# Designing a minibinder for PilT

The target is the twitching motility protein PilT from Actinomycetota.

Target sequence: MRHLVLDNEAVRALLSTRSSDRKRAVVVEAIAAANGRRVVPTAVRGEAGWRRTDPKSANANRLVAVDDELDRVGADRVVQLRSAVRAASVVDASIALAAERVGAGDDVVEVLTSDAVDLQALAAHARVRVDVVVL

Starting binder: SRREIYERFEAELRRRARAIAARALAELDELDAAGLGDDEDLVQEVQGGQVDEYLRVQDELEAAYRRALAQ

Modelled complex:
């Protein structure tokens, strides 16, 4: 199966209502190709400004209805990931954590980003296979 | 095998999704040509149609995949 975790740039693109925004089409295509789970970390929603109650979010809510919440156990894993990749932010580590939670076995977790450096480093330490795709 | 069945349905889902995205982009281009590309409601309506079609295709292919696995 192919799962998807949204980063900040993917969320911003998904929420765009500008007809000229070509990144939204790339994100929606990736969502359409993901036949597994699709999640957004709550830290990513907060940073990118995704309010699920906003009427402008209706289409995005239908495509990615599931949050990945940073809980107490998840926070400890974020600390471990950031110890391994010292440049990584809490948000980046939350994306890697979300990937670990949705991935299983031989499944692939895809992450769409405009800045792959820290996420690629985190992917090397993830307990699942993570494909980082640059928008 | 299960992997081969999965790969066939994944490929078909991607093909269908690309076609849906291409149609939505063409509709957005038509809005731009008509001077309506800044109308957020119209853009969101095109985007909603894309989502509707994608969700129908996904449900169809998931059902077909489950049937193929049951054989």

All structures and binding outcomes here are computed predictions; none is measured.

## Along the binder's two helices

Binder Glu10 grazes target Ala33 and Asn35, Asp32 hydrogen-bonds to target Ser19, Val51 rests against target Asn59, Arg62 and Leu63, and Asp52 forms a salt bridge with that arginine. Is predicted binding worse after p.Glu10Gln, p.Asp32Gly, p.Val51Ile and p.Asp52Ser?

Yes, and no reliable bound arrangement emerges. Losing both aspartates' polar contacts may contribute. The starting binder remains the working design.

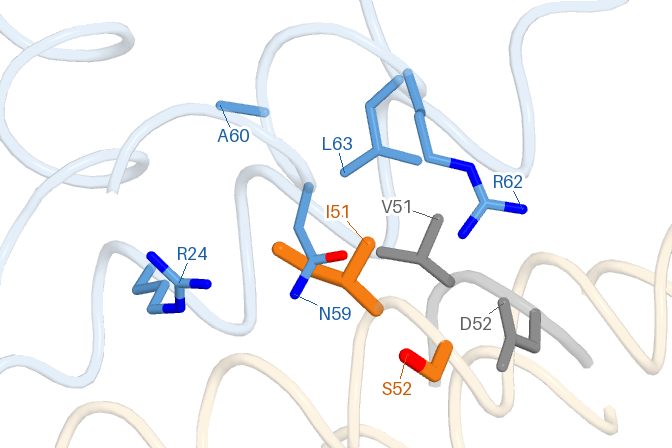
Changes p.Val51Ile and p.Asp52Ser near target Asn59, Arg62 and Leu63, with old side chains gray, new ones orange and target residues blue. Only one of the repeated predictions is pictured each time, with dashes for its possible hydrogen bonds; the text goes by what most predictions agree on, which may be fewer bonds.

In the binder's second helix, Gln44 hydrogen-bonds to the backbone of target Pro55 and Lys56. With p.Gln44Leu and p.Val51Thr, is predicted binding stronger or weaker?

Stronger, and both changes are kept. Leu44 lies against target Thr17 and Lys56, while Thr51 retains valine's partners. Leucine plausibly suits the carbon-rich parts of its neighbours, though either change could be responsible.

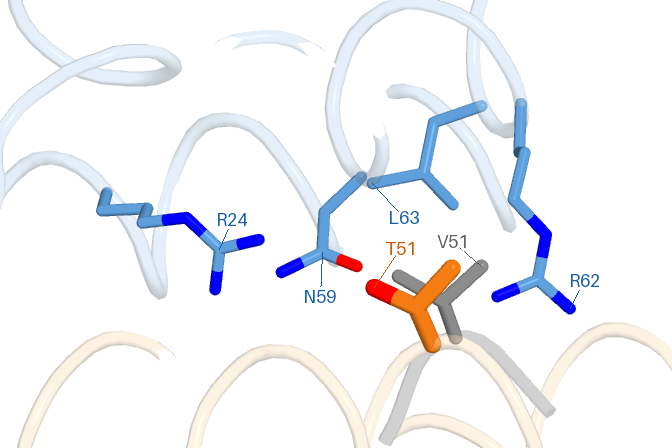
Change p.Val51Thr near target Asn59, Arg62 and Leu63.

Ala17, in the binder's first helix, only brushes target Ala32. Does p.Ala17Pro strengthen the modelled hold?

Yes, and it joins the working design. Pro17 sits more fully against Ala32. Proline often disrupts helices, but here its ring's added nonpolar contact may outweigh that cost.

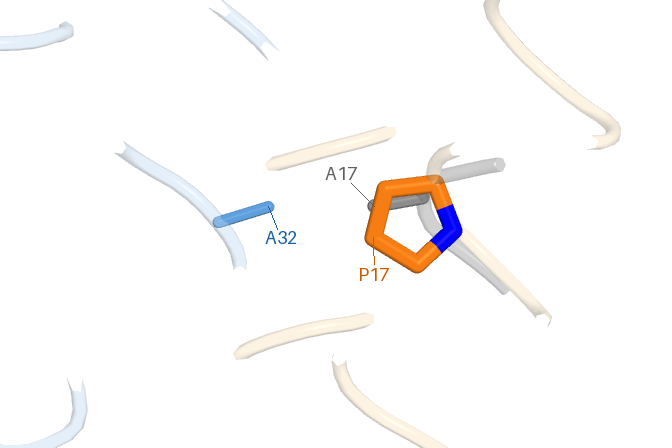
Change p.Ala17Pro beside target Ala32.

Binder Ala24 and Gly49 make no lasting target contact. Do p.Ala24Val and p.Gly49Asn deserve priority at this step?

Not particularly: predicted binding is about equal, so the working design stands. Neither new residue engages the target, and contacts gained and lost elsewhere may cancel.

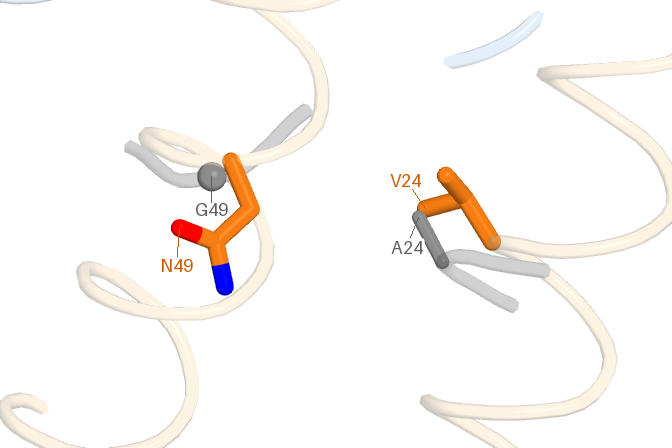
Changes p.Ala24Val and p.Gly49Asn, with no target residue close enough to draw.

Binder Leu13 touches target Asn35, Arg18 pairs with target Glu29, and Leu28 and Asp32 meet target Ser19. Would p.Leu13Ile, p.Arg18Tyr, p.Leu28Gln and p.Asp32Pro loosen the predicted grip?

Yes, greatly, leaving the binder's placement uncertain. Removing a salt bridge and disturbing the Ser19 contacts could both matter, as could a helix distorted by this proline.

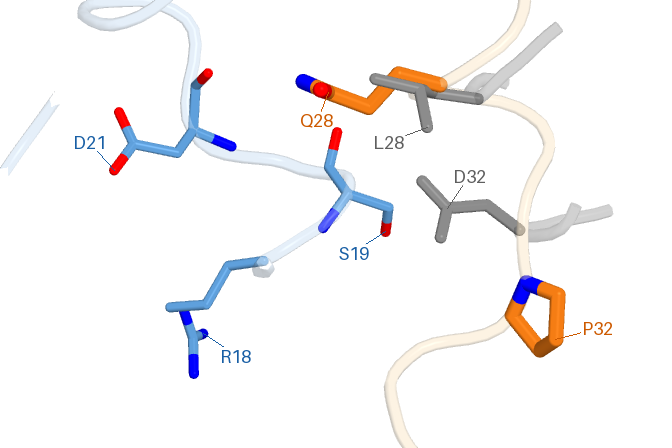
Changes p.Leu28Gln and p.Asp32Pro, overlaid on the earlier pose near target Arg18, Ser19 and Asp21.

Binder Arg18 has its salt bridge to target Glu29, while Ala22 has no steady partner. Do p.Arg18His and p.Ala22Asp strengthen predicted binding?

No, it stays about the same, and neither is adopted. His18 touches and hydrogen-bonds to Glu29, perhaps standing in for the bridge.

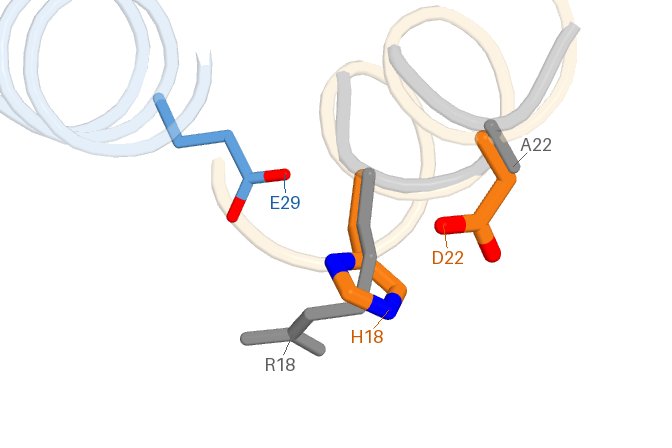
Changes p.Arg18His and p.Ala22Asp near target Glu29.

Binder Pro17 contacts target Ala32, Leu25 contacts target Ala25, Thr51 meets target Asn59, Arg62 and Leu63, and Gln58 skims target Ala34 and Arg38. Is the binder predicted to be worse after p.Pro17Phe, p.Leu25Arg, p.Thr51Val and p.Gln58Tyr?

Yes. Phe17 and Val51 keep the old partners, and Tyr58 grazes target Asn35. Arg25 hydrogen-bonds to the backbone of target Ser19 but lies against target Arg22, so charge repulsion is one possible cause.

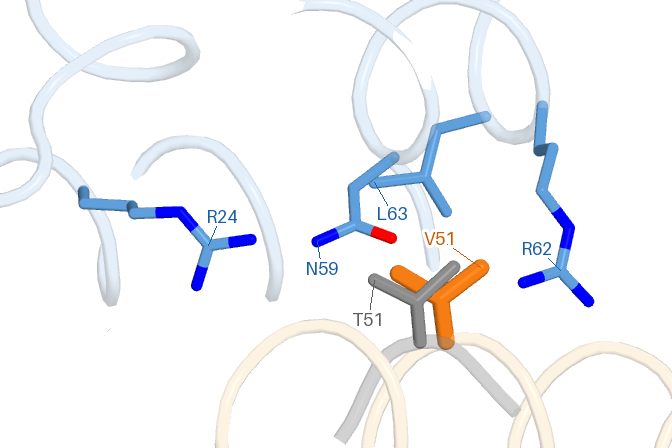
Change p.Thr51Val near target Asn59, Arg62 and Leu63.

## The second helix near target Thr17 and Asn59

Binder Gln47 hydrogen-bonds to the backbone of target Ser16 and leans on target Arg24; Gly48 just reaches target Asn59. Do p.Gln47Phe and p.Gly48Gln make predicted binding stronger or weaker?

Much weaker. Phe47 still meets Arg24, but its ring cannot supply the hydrogen bond, a likely cost. Gln48 gains little contact for its added bulk.

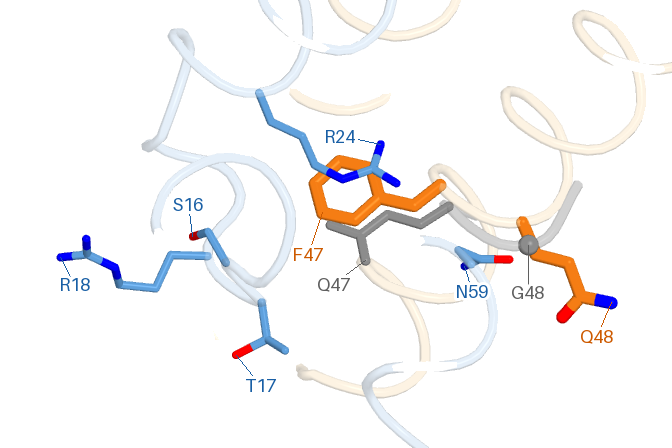
Changes p.Gln47Phe and p.Gly48Gln near target Ser16, Arg24 and Asn59.

Binder Val43 nestles against target Thr17 and Ser19. Does p.Val43Ala, with p.Gly48Phe beside target Asn59, strengthen the modelled hold?

No, it weakens sharply, with no dependable complex. Alanine may leave a gap, and phenylalanine may not fit where glycine does.

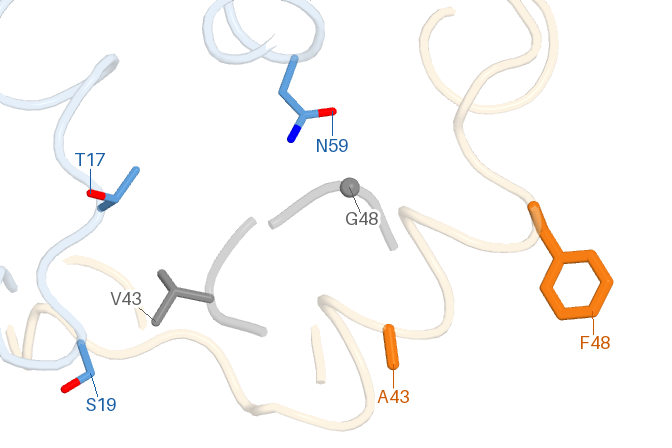
Changes p.Val43Ala and p.Gly48Phe, overlaid on the earlier pose near target Thr17, Ser19 and Asn59.

The changes p.Val43Ser and p.Asp52Phe replace that same valine and the aspartate paired with target Arg62. Should this variant be prioritized?

No, predicted binding falls steeply. Ser43 touches target Thr17 and hydrogen-bonds to its backbone but loses target Ser19, while Phe52 finds no steady partner. Reduced packing and the missing salt bridge may both contribute.

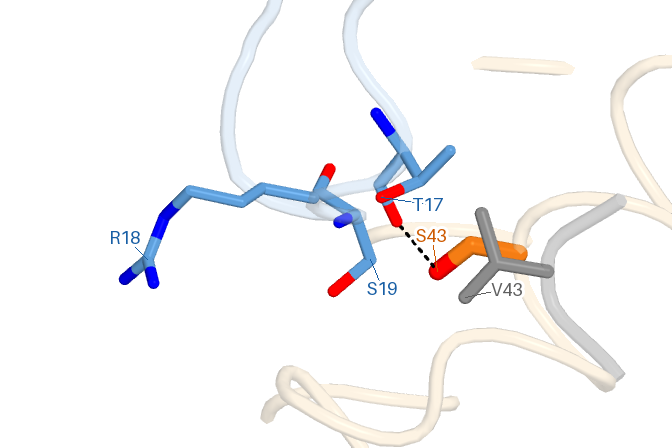
Change p.Val43Ser beside target Thr17, Arg18 and Ser19.

Binder Leu44 rests on target Thr17 and Lys56, and its backbone hydrogen-bonds to target Asn59. Would p.Leu44Asn loosen the predicted grip?

Yes. Asn44 adds a hydrogen bond to Asn59 but gives up leucine's packing, and binder Glu40 loses its hydrogen bond to Thr17. Nonpolar contact seems more valuable at position 44 than extra hydrogen bonding.

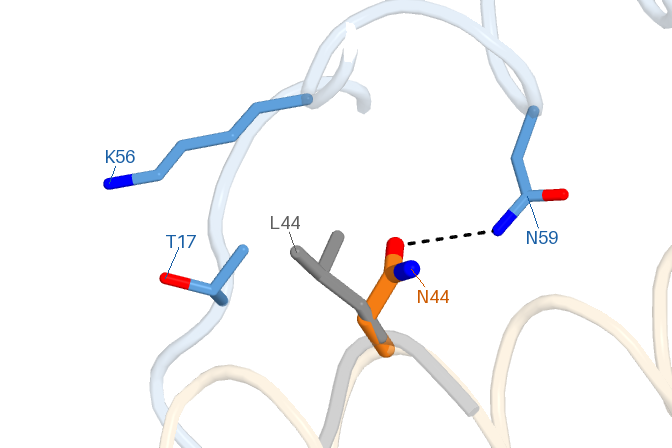
Change p.Leu44Asn among target Thr17, Lys56 and Asn59.

## Around target Arg24, Ala32 and Asn35

Binder Glu10 grazes target Arg2 and Asn35, Leu13 touches that asparagine, Arg18 pairs with target Glu29, and Gln50 hydrogen-bonds to target Arg24. Do p.Glu10Asp, p.Leu13Phe, p.Arg18His and p.Gln50Glu strengthen predicted binding?

Yes, and all enter the working design. Asp10 forms a salt bridge with Arg2 and a hydrogen bond with Asn35, which Phe13 also contacts. His18 hydrogen-bonds to Glu29, and Glu50 bridges to Arg24. Matching acids to target arginines plausibly helps, but no change is isolated.

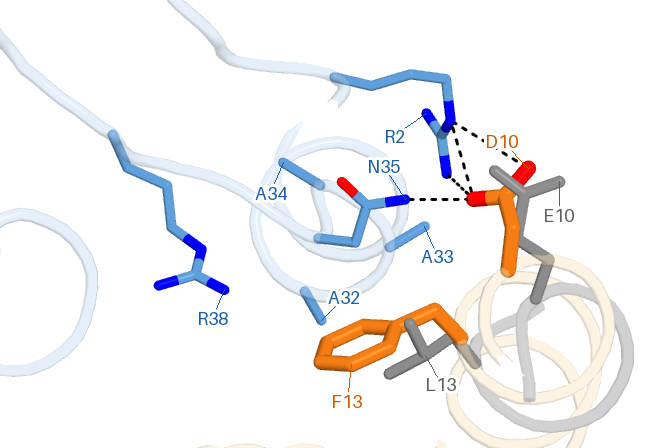
Changes p.Leu13Phe and p.Glu10Asp near target Arg2 and Asn35.

Binder Arg14, Pro17 and Asp52 meet target Arg2, Ala32 and Arg62, respectively, and Gln47 meets target Ser16 and Arg24. Is predicted binding worse after p.Arg14His, p.Pro17Leu, p.Gln47Arg and p.Asp52Asn?

Yes, far worse. His14 makes only glancing contact, and Leu17 stays on Ala32. Arg47 hydrogen-bonds to the target backbone but brings positive charge beside Arg24, Asn52 trades a salt bridge for a hydrogen bond, and binder Asp10 loses its bridge. Poorer charge matching is a likely explanation.

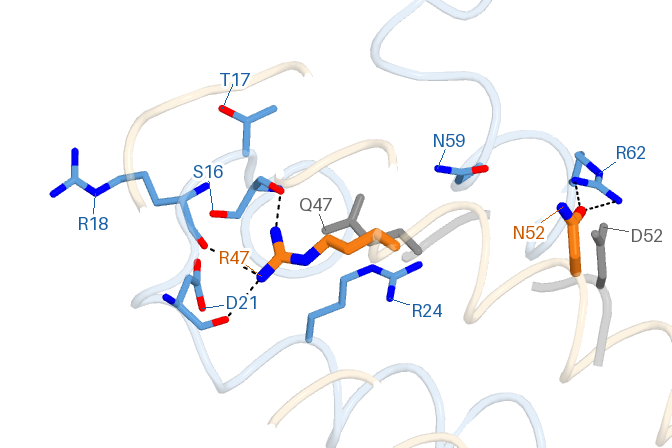
Changes p.Gln47Arg and p.Asp52Asn near target Ser16, Arg24 and Arg62.

Binder Tyr54 lies against target Val28, Ala32 and Leu63. Which describes predicted binding after p.Tyr54Arg: stronger or weaker?

Weaker, by a wide margin, and the binder cannot be placed reliably. This nonpolar patch probably suits an aromatic ring much better than a flexible, charged side chain.

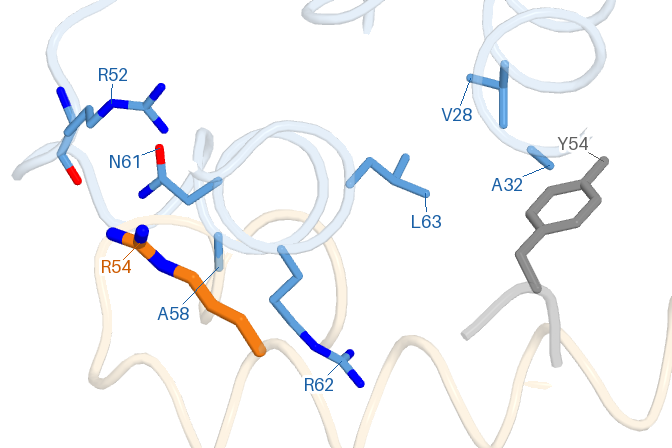
Change p.Tyr54Arg, overlaid on the earlier pose near target Val28, Ala32 and Leu63.

## The margins of the interface

Binder Arg23 and Ala24 have no regular target partners. Do p.Arg23Glu and p.Ala24Val strengthen the modelled hold?

No, it becomes far weaker, without a trustworthy bound structure. The contacts do not explain this. Val24 appears in an earlier neutral step, which casts suspicion on the charge reversal without proving it responsible.

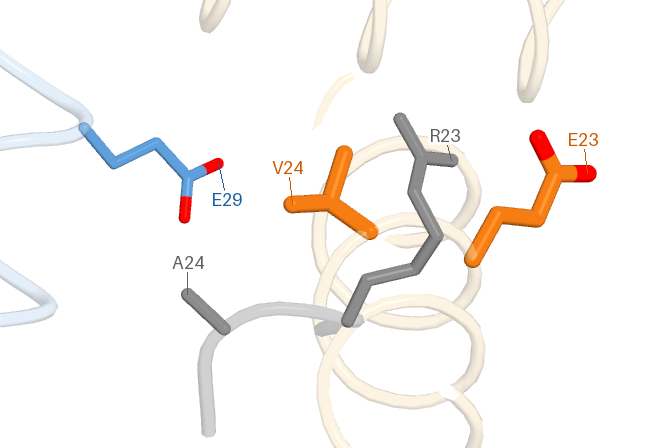
Changes p.Ala24Val and p.Arg23Glu, overlaid on the earlier pose near target Glu29.

Binder Glu7 has no steady contact, while Phe13 rests on target Asn35. Should a variant with p.Glu7Arg and p.Phe13Leu take priority?

No, predicted binding falls. Arg7 finds no partner and Leu13 still meets Asn35, but binder Arg14 loses its packing against target Arg2, and binder Gly37 loses a backbone hydrogen bond with target Ser19. Either change might subtly shift the binder.

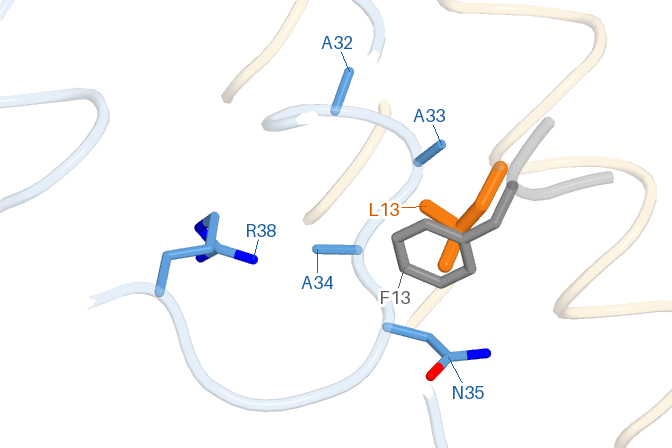
Change p.Phe13Leu near target Ala32 and Asn35.

Binder Glu40, early in the second helix, touches target Thr17 and Lys56, hydrogen-bonding to the former and forming a salt bridge with the latter. Would p.Glu40Asp loosen the predicted grip?

Yes, severely, and no convincing complex emerges. The charge is unchanged, so aspartate is probably too short to reach both partners.

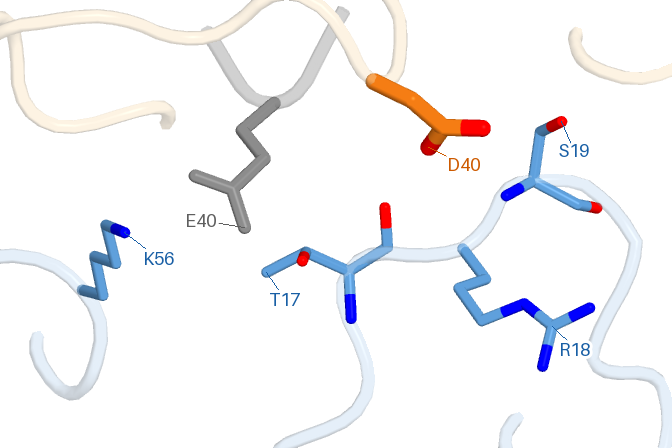
Change p.Glu40Asp, overlaid on the earlier pose near target Thr17 and Lys56.

Binder Ala24 and Gly49 still lack lasting target contacts. Do p.Ala24Val and p.Gly49Asn strengthen predicted binding in the present working design?

Yes, and both are kept. Neither engages the target, although binder Pro17 now also reaches target Ala33. The effect may be indirect and depend on the surrounding sequence, since the same pair is neutral earlier.

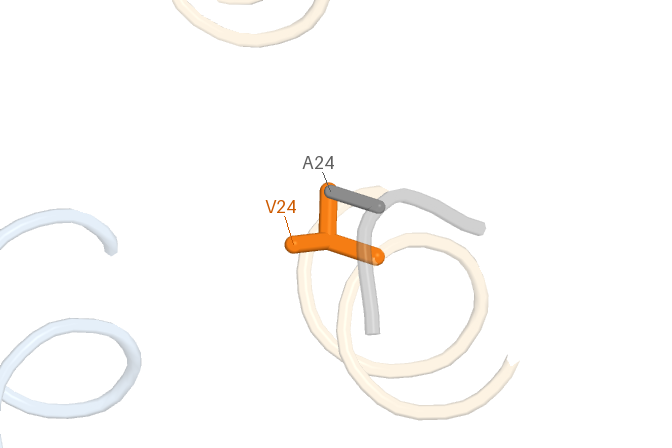
Change p.Ala24Val, with no target residue close enough to draw.

Binder Glu50 pairs with target Arg24, and Tyr65 brushes target Met1. Is predicted binding worse after p.Glu50Ala and p.Tyr65Glu?

No, it is about the same, and the working design stands. Neither new residue holds a contact, and binder Tyr6 loses target Met1 and Asn35. These losses leave the outcome unexplained, but suggest the Glu50 bridge is dispensable.

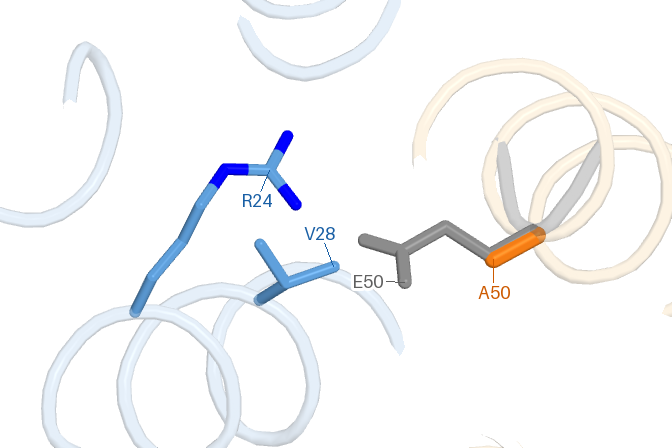
Change p.Glu50Ala near target Arg24 and Val28.

## The whole interface

The best design is predicted to bind far better than the starting binder. It carries p.Glu10Asp, p.Leu13Phe, p.Ala17Pro, p.Arg18His, p.Ala24Val, p.Gln44Leu, p.Gly49Asn, p.Gln50Glu and p.Val51Thr.

Final binder: SRREIYERFDAEFRRRPHAIAARVLAELDELDAAGLGDDEDLVLEVQGNETDEYLRVQDELEAAYRRALAQ

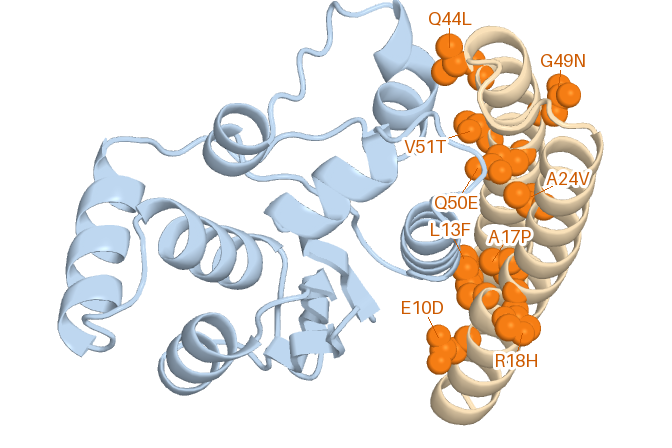
The final complex, with the target pale blue, the binder pale orange and side chains that differ from the start as orange spheres.

Single changes give the clearest guidance on what PilT wants. The predictions favor glutamate's reach at binder position 40 and nonpolar leucine at 44, both facing target Thr17 and Lys56. They also favor aromatic tyrosine over arginine at 54, against target Val28 and Ala32, and proline over alanine at 17, beside that same Ala32.

Less certainly, grouped changes favor keeping binder Val43 for packing, Gln47 for hydrogen bonding to the target backbone, small Gly48, Thr51 and acidic Asp52 against target Arg62, Asp32 beside target Ser19, and Asp10 and Phe13 near target Asn35. The predictions argue against new positive charges beside target Arg22 or Arg24, added bulk at binder position 48, and trading nonpolar packing near target Thr17 for hydrogen bonds.